# Designing a minibinder for a Methylomonas PepSY-like protein

The target, a beta-lactamase-inhibitor-like PepSY-like domain-containing protein from Methylomonas: MLALALSGAASQALAQEAPVSDKVRASVLKRHPQATDMQGQLETHFGQQLLEVSFKDAEGQVLHELFRSNGALFTGELVLENPQQVPPMVTETVKANFPDSRIEKAELVVNPNGVGEEYELLIDSANGKWRIAVNDKGEVTSKERR

The starting binder, 73 residues long: MQEEFLKKLEEIVKKVIKDEEKRKNFFKKFGTYEEFAKKFKKMPSNKAELKLKLLYLKEVIIMDIAEEEEKNQ

In silico complex, binder last:
Amino acid sequence: MLALALSGAASQALAQEAPVSDKVRASVLKRHPQATDMQGQLETHFGQQLLEVSFKDAEGQVLHELFRSNGALFTGELVLENPQQVPPMVTETVKANFPDSRIEKAELVVNPNGVGEEYELLIDSANGKWRIAVNDKGEVTSKERR
Amino acid sequence: MQEEFLKKLEEIVKKVIKDEEKRKNFFKKFGTYEEFAKKFKKMPSNKAELKLKLLYLKEVIIMDIAEEEEKNQ
Repeated sequence: MLALALSGAASQALAQEAPVSDKVRASVLKRHPQATDMQGQLETHFGQQLLEVSFKDAEGQVLHELFRSNGALFTGELVLENPQQVPPMVTETVKANFPDSRIEKAELVVNPNGVGEEYELLIDSANGKWRIAVNDKGEVTSKERR
Repeated sequence: MQEEFLKKLEEIVKKVIKDEEKRKNFFKKFGTYEEFAKKFKKMPSNKAELKLKLLYLKEVIIMDIAEEEEKNQ
């Protein structure tokens, strides 16, 4: 008996390592000629799949740049060395929404138009791990269990 | 302190935009250093906020310059 099981692609929320094309690499290097440790990974962001390219600038600051499938830059992110660098307003918002939680990772979104500030946070709580976004007014604008 | 923040921002701008004419063009679009910084609602009130704001604005400047160069190709 031969049973062909067509398993649908696992709907994994896992970030997966992905190649960084020459076009994308050149784009990163245009902004950051001394970038090192460049690594790519597929991420879902704002309902679309993006290539997240992680690298360090000349001063060791960890940066992310997110690219559309056609190689166009979608947005940039500053990876905060210490999650406690977020403003107190962001910390207060997290405590209000996730009592007794810890901010595992924090990123400050930098888009090409330079408007607004938005913090993306990975939250470790008793009820699970979360990805949230908090805007510059202290409002939670997205919330997703991981 | 605002004075310390604006001095450090000027240093960053000069480091990122070495050409004086390009710096002048940048400020035509954004105004003074203070006006550029205030585009993001809150001025820093402590050292941690100052450091973070400077890192953010540095990246904004870098991305803006790269975007302008792409338009001129």

The target site combines hydrophobic strand residues (L63, L78, L108, V110), a loop from N111 to E117, and a helix end around R31 and H32. Acidic residues, including D57, E59, E81 and D136, dot the surface. The binder meets it mainly with helix 4.

All structures and binding outcomes here are computational predictions, and none has been measured. Each round tests replacements in the current lead, the best design so far.

1. What does V60I do in helix 4? Predicted affinity is higher, and the variant becomes the current lead. Valine only grazes target V110, whereas isoleucine packs against V110, N111 and P112. Its extra carbon probably helps fill the space beside this loop. Nearby, binder D64 now touches target P112, and binder E67 hydrogen-bonds to target N113.

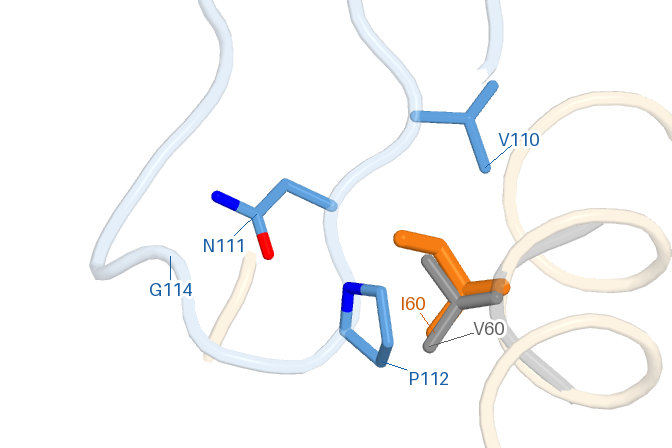
V60I beside target V110, N111 and P112, with the old side chain gray, the new one orange and target residues blue. In every panel, a dashed line is a polar contact in that particular model; only those that persist from model to model count as bonds in the text.

2. How does Y56F + E59H, both in helix 4, fare? The model rates it far less likely to bind, and the lead stays. In the lead, Y56 rests on target L108 and V110, while binder E59 hydrogen-bonds to target H32 and packs against L63 and V110. The variant has no reliable placement, and this round cannot separate the two replacements.

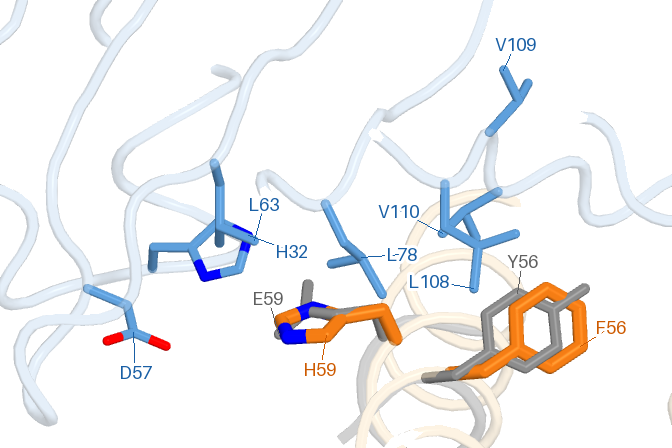
Y56F and E59H with target H32, L63, L108 and V110.

3. What about K29E + Y56E, in helices 2 and 4? Predicted affinity is much lower, so both are dropped. The model cannot settle on a bound arrangement. K29 only brushes target N113 in the lead, so the likelier cause is putting a charge where Y56 covers hydrophobic L108 and V110, though neither replacement is tested alone.

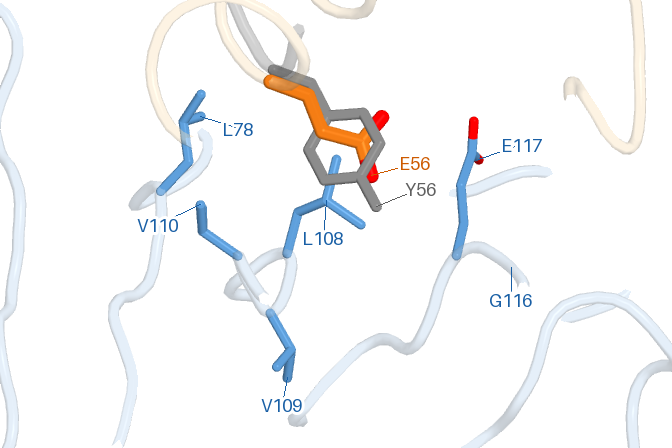
Y56E, laid onto the earlier design's pose, near target L108 and V110.

4. Where does L55I + M63K take helix 4? It leaves the design far less likely to bind, by the model, and is discarded. Binder L55 lightly touches target Q61 and L78, and M63 packs against target L73, T75 and P112. No dependable complex emerges. Burying lysine's charge in methionine's place could be costly, but the pair leaves that uncertain.

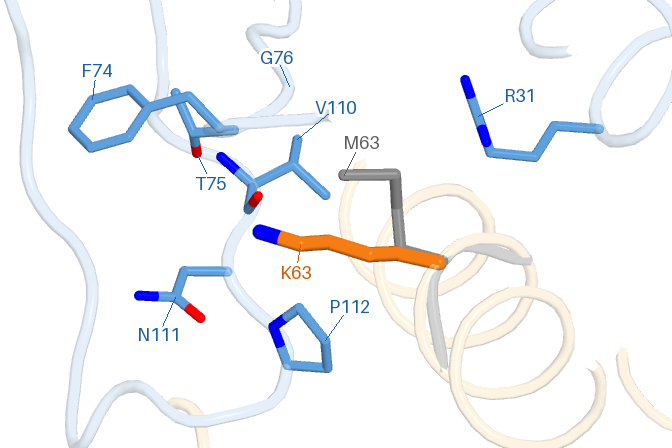
M63K, laid onto the earlier design's pose, near target R31, T75, V110 and P112.

5. What does E59H do alone? Predicted affinity is far lower, and the lead is unchanged. The binder again lacks a convincing placement, so this replacement could account for round 2 by itself. Despite lying near the like charge of target D57, glutamate seems to suit this spot, perhaps because histidine cannot reproduce its hydrogen bond to H32 and its fit against L63 and V110.

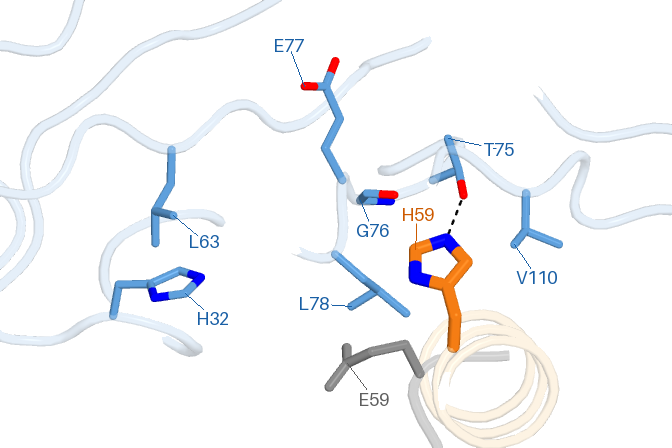
E59H among target H32, L63, L78 and V110.

6. How does the design respond to F40Y + L52P, in helices 3 and 4? It is more likely to bind, by the model, and takes over as the current lead. Position 40 skims the target loop around P112 with either ring. Proline keeps leucine's contact with target L80 and adds Q85, while binder K51 gains a salt bridge to target E81. Some loop contacts from round 1 disappear. Proline may reseat this end of the helix, but the credit belongs to the pair.

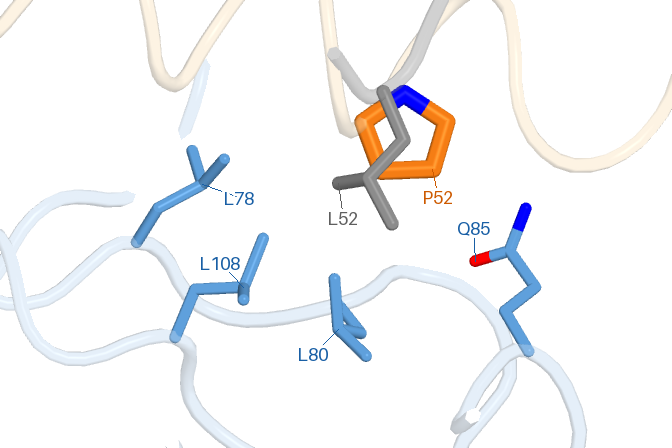
L52P beside target L78, L80, Q85 and L108.

7. What comes of I60H + I62S in helix 4? Predicted affinity is lower, and neither is kept. Histidine at 60 still touches target P112 but loses V110, and serine at 62 stays against target R31 with a smaller side chain. Both trade hydrophobic surface for polar groups, which plausibly loosens the packing.

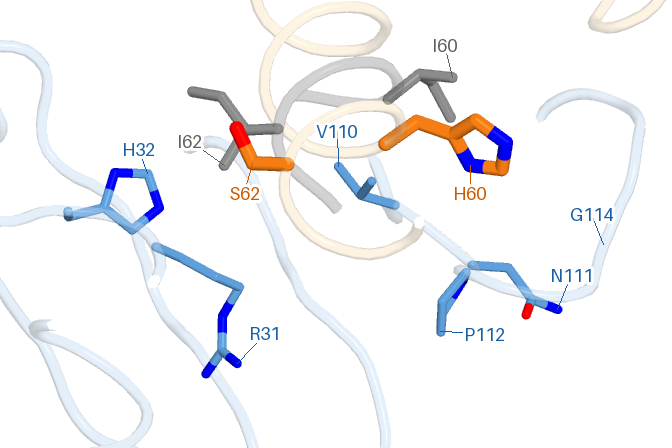
I60H and I62S with target R31, H32, V110 and P112.

8. What happens with K51E, a charge reversal in helix 4? The model makes binding less likely, so lysine stays. K51 forms a salt bridge with target E81, whereas glutamate finds no lasting partner, as expected for an acid facing another acid. Binder L55 also loses touch with target Q61.

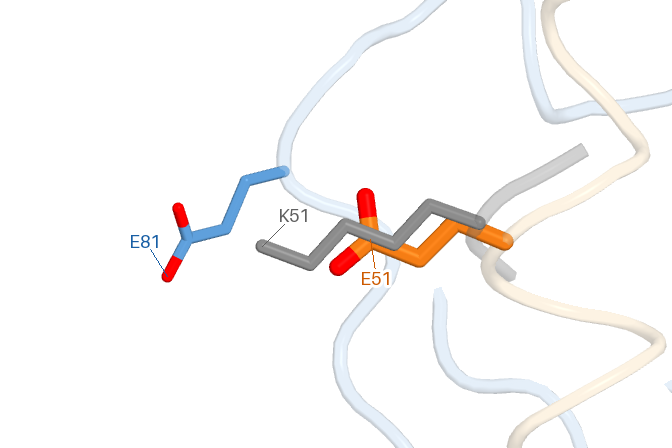
K51E near target E81.

9. And K42E + Y56H, in the loop before helix 4 and the helix itself? This pair has lower predicted affinity and is set aside. Position 42 trades a salt bridge with target E118 for a like-charge encounter with E117. Histidine at 56 keeps the packing on target L108 and V110 and adds a hydrogen bond to the V109 backbone. Repulsion at 42 is a reasonable suspect, though the smaller, more polar ring may also matter.

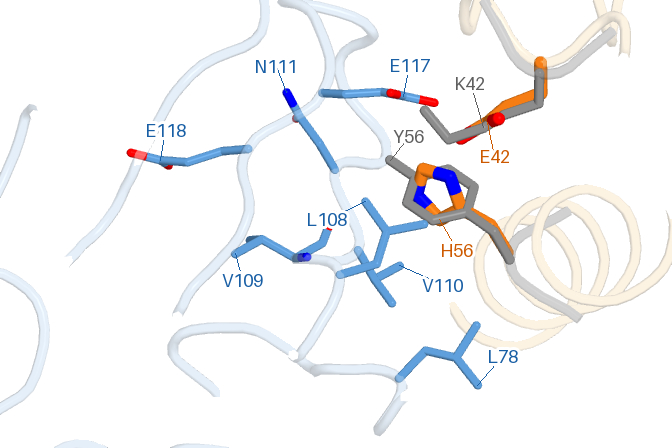
K42E and Y56H with target L108, V109, V110, E117 and E118.

10. How does P52M play out in helix 4? By the model, the variant is less likely to bind, and proline remains. Methionine touches target L80 but not Q85. The loop contacts lost in round 6 return, while the salt bridges from binder K51 to target E81 and binder K41 to target D136 vanish. This suggests that proline influences how the whole binder sits.

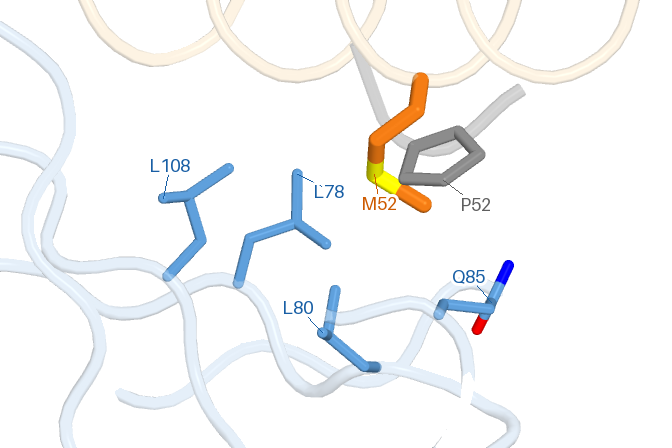
P52M beside target L80 and Q85.

11. Does E70R, late in helix 4, matter? Predicted affinity is about the same, and the lead stays. Glutamate's salt bridge to target K30 disappears, and arginine makes no consistent contact in its place. That peripheral charge pair apparently contributes little.

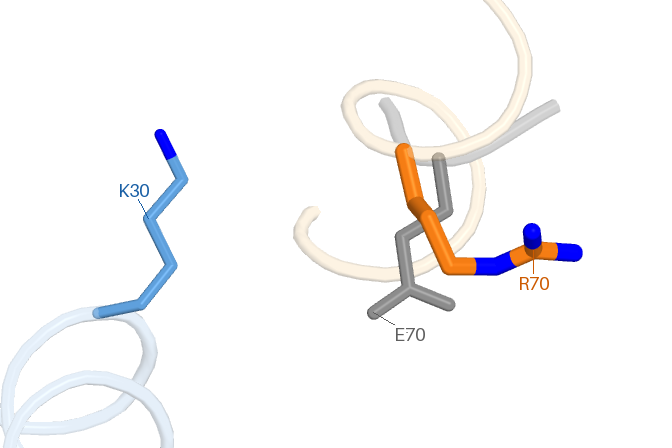
E70R near target K30.

12. What does K41S do in the loop before helix 4? It gives higher predicted affinity and becomes the current lead. Lysine's salt bridge to target D136 gives way to serine's hydrogen bond and packing with E117. Binder K39 gains a backbone-to-backbone hydrogen bond with target G116, binder K42 touches D136, and binder K53 pairs with E117. The short polar side chain may let the two loops nestle closer.

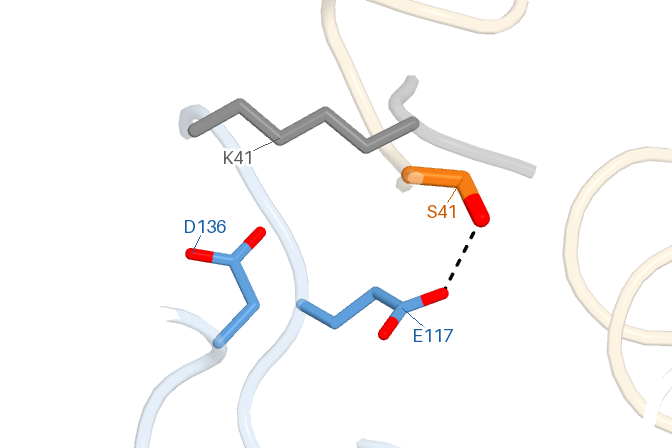
K41S with target E117 and D136.

13. What is the effect of D64H in helix 4? The modelled likelihood of binding hardly moves, so aspartate stays. Where aspartate grazes target P112, histidine packs on it and hydrogen-bonds to its backbone. However, binder E67 loses its hydrogen bond to target N113, and the changes may cancel.

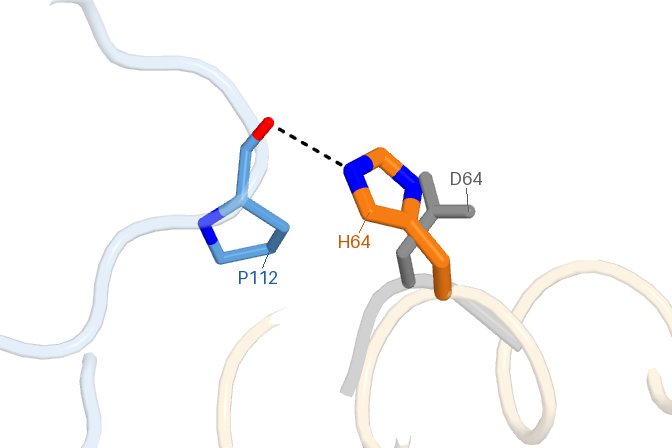
D64H next to target P112.

14. How about K39E + E49R, in helices 3 and 4? Predicted affinity is much lower, and the pair is dropped. Position 39 loses its backbone hydrogen bond to target G116. Arginine at 49 keeps glutamate's contact with target P87, adds Q85 and forms a salt bridge to E117. The lost backbone bond may matter, but these contacts do not explain so large a fall.

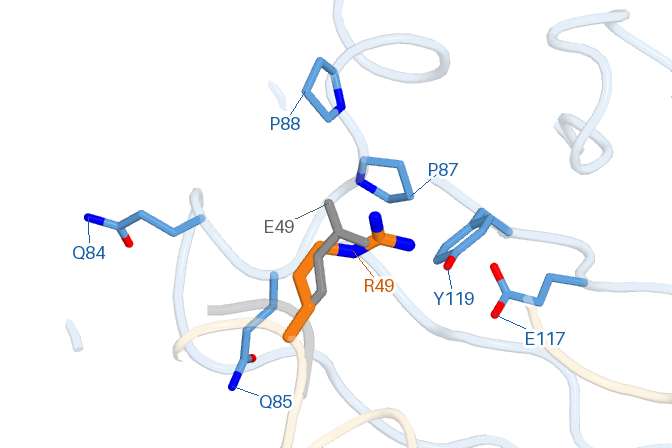
E49R among target Q85, P87, E117 and Y119.

15. What follows from E67D in helix 4? Predicted affinity is essentially unchanged, and the lead holds. The shorter acid loses the hydrogen bond to target N113 and merely brushes P112 and N113, so that bond seems dispensable.

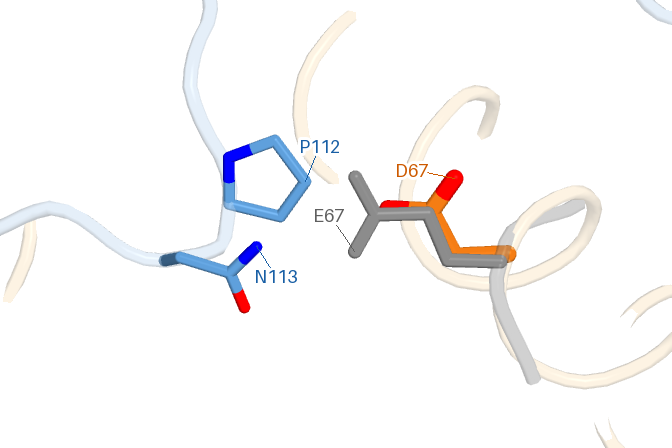
E67D near target P112 and N113.

16. What does K42P + L55I do, in the loop and helix 4? The design is about as likely to bind, by the model, and the lead stays. Proline gives up the hydrogen bond to the target D136 backbone but packs on D136 and E117. Isoleucine touches target Q61 and L78, as leucine does. Its tolerance here points toward M63K as the trouble in round 4, although the surrounding sequence differs.

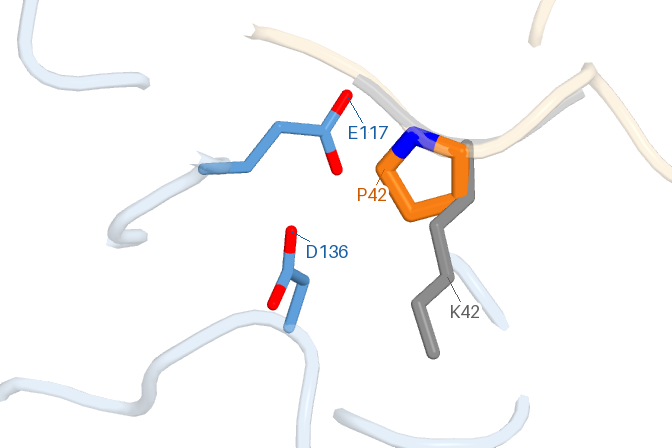
K42P with target E117 and D136.

The best design comes from round 12 and carries F40Y + K41S + L52P + V60I. Its interface is confidently modelled, and its predicted affinity is far higher than the starting binder's.

Its sequence: MQEEFLKKLEEIVKKVIKDEEKRKNFFKKFGTYEEFAKKYSKMPSNKAELKPKLLYLKEIIIMDIAEEEEKNQ

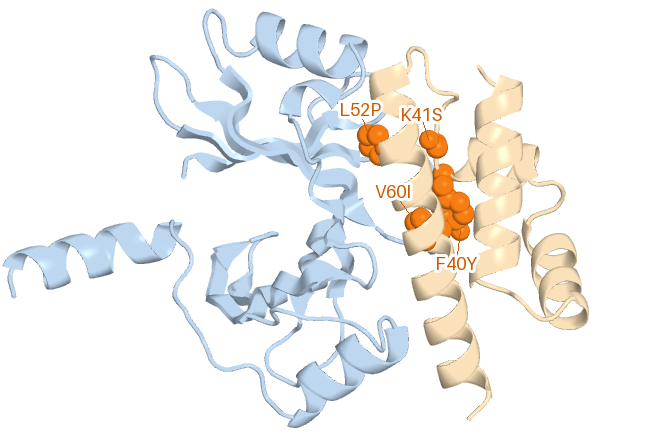
The final complex, with the target pale blue, the binder pale orange and side chains that differ from the start as orange spheres.

So what does this target want? The predictions favor a helix with a hydrophobic face: binder Y56 on target L108 and V110, I60 and M63 against V110 and P112, and I62 against R31 and H32. Within that face, they strongly prefer glutamate to histidine at binder position 59, opposite target H32. Around it, they favor proline over methionine at 52, lysine at 51 facing target E81, and a small polar serine at 41 beside target E117.

The predictions discourage an acid at binder position 51. Less certainly, since the evidence comes from pairs, they discourage charges at 56 and 63, polar residues at 60 and 62, an acid at 42, and reversing the charges at 39 and 49 together. Binder positions 64, 67 and 70 tolerate the replacements tried, with no predicted gain.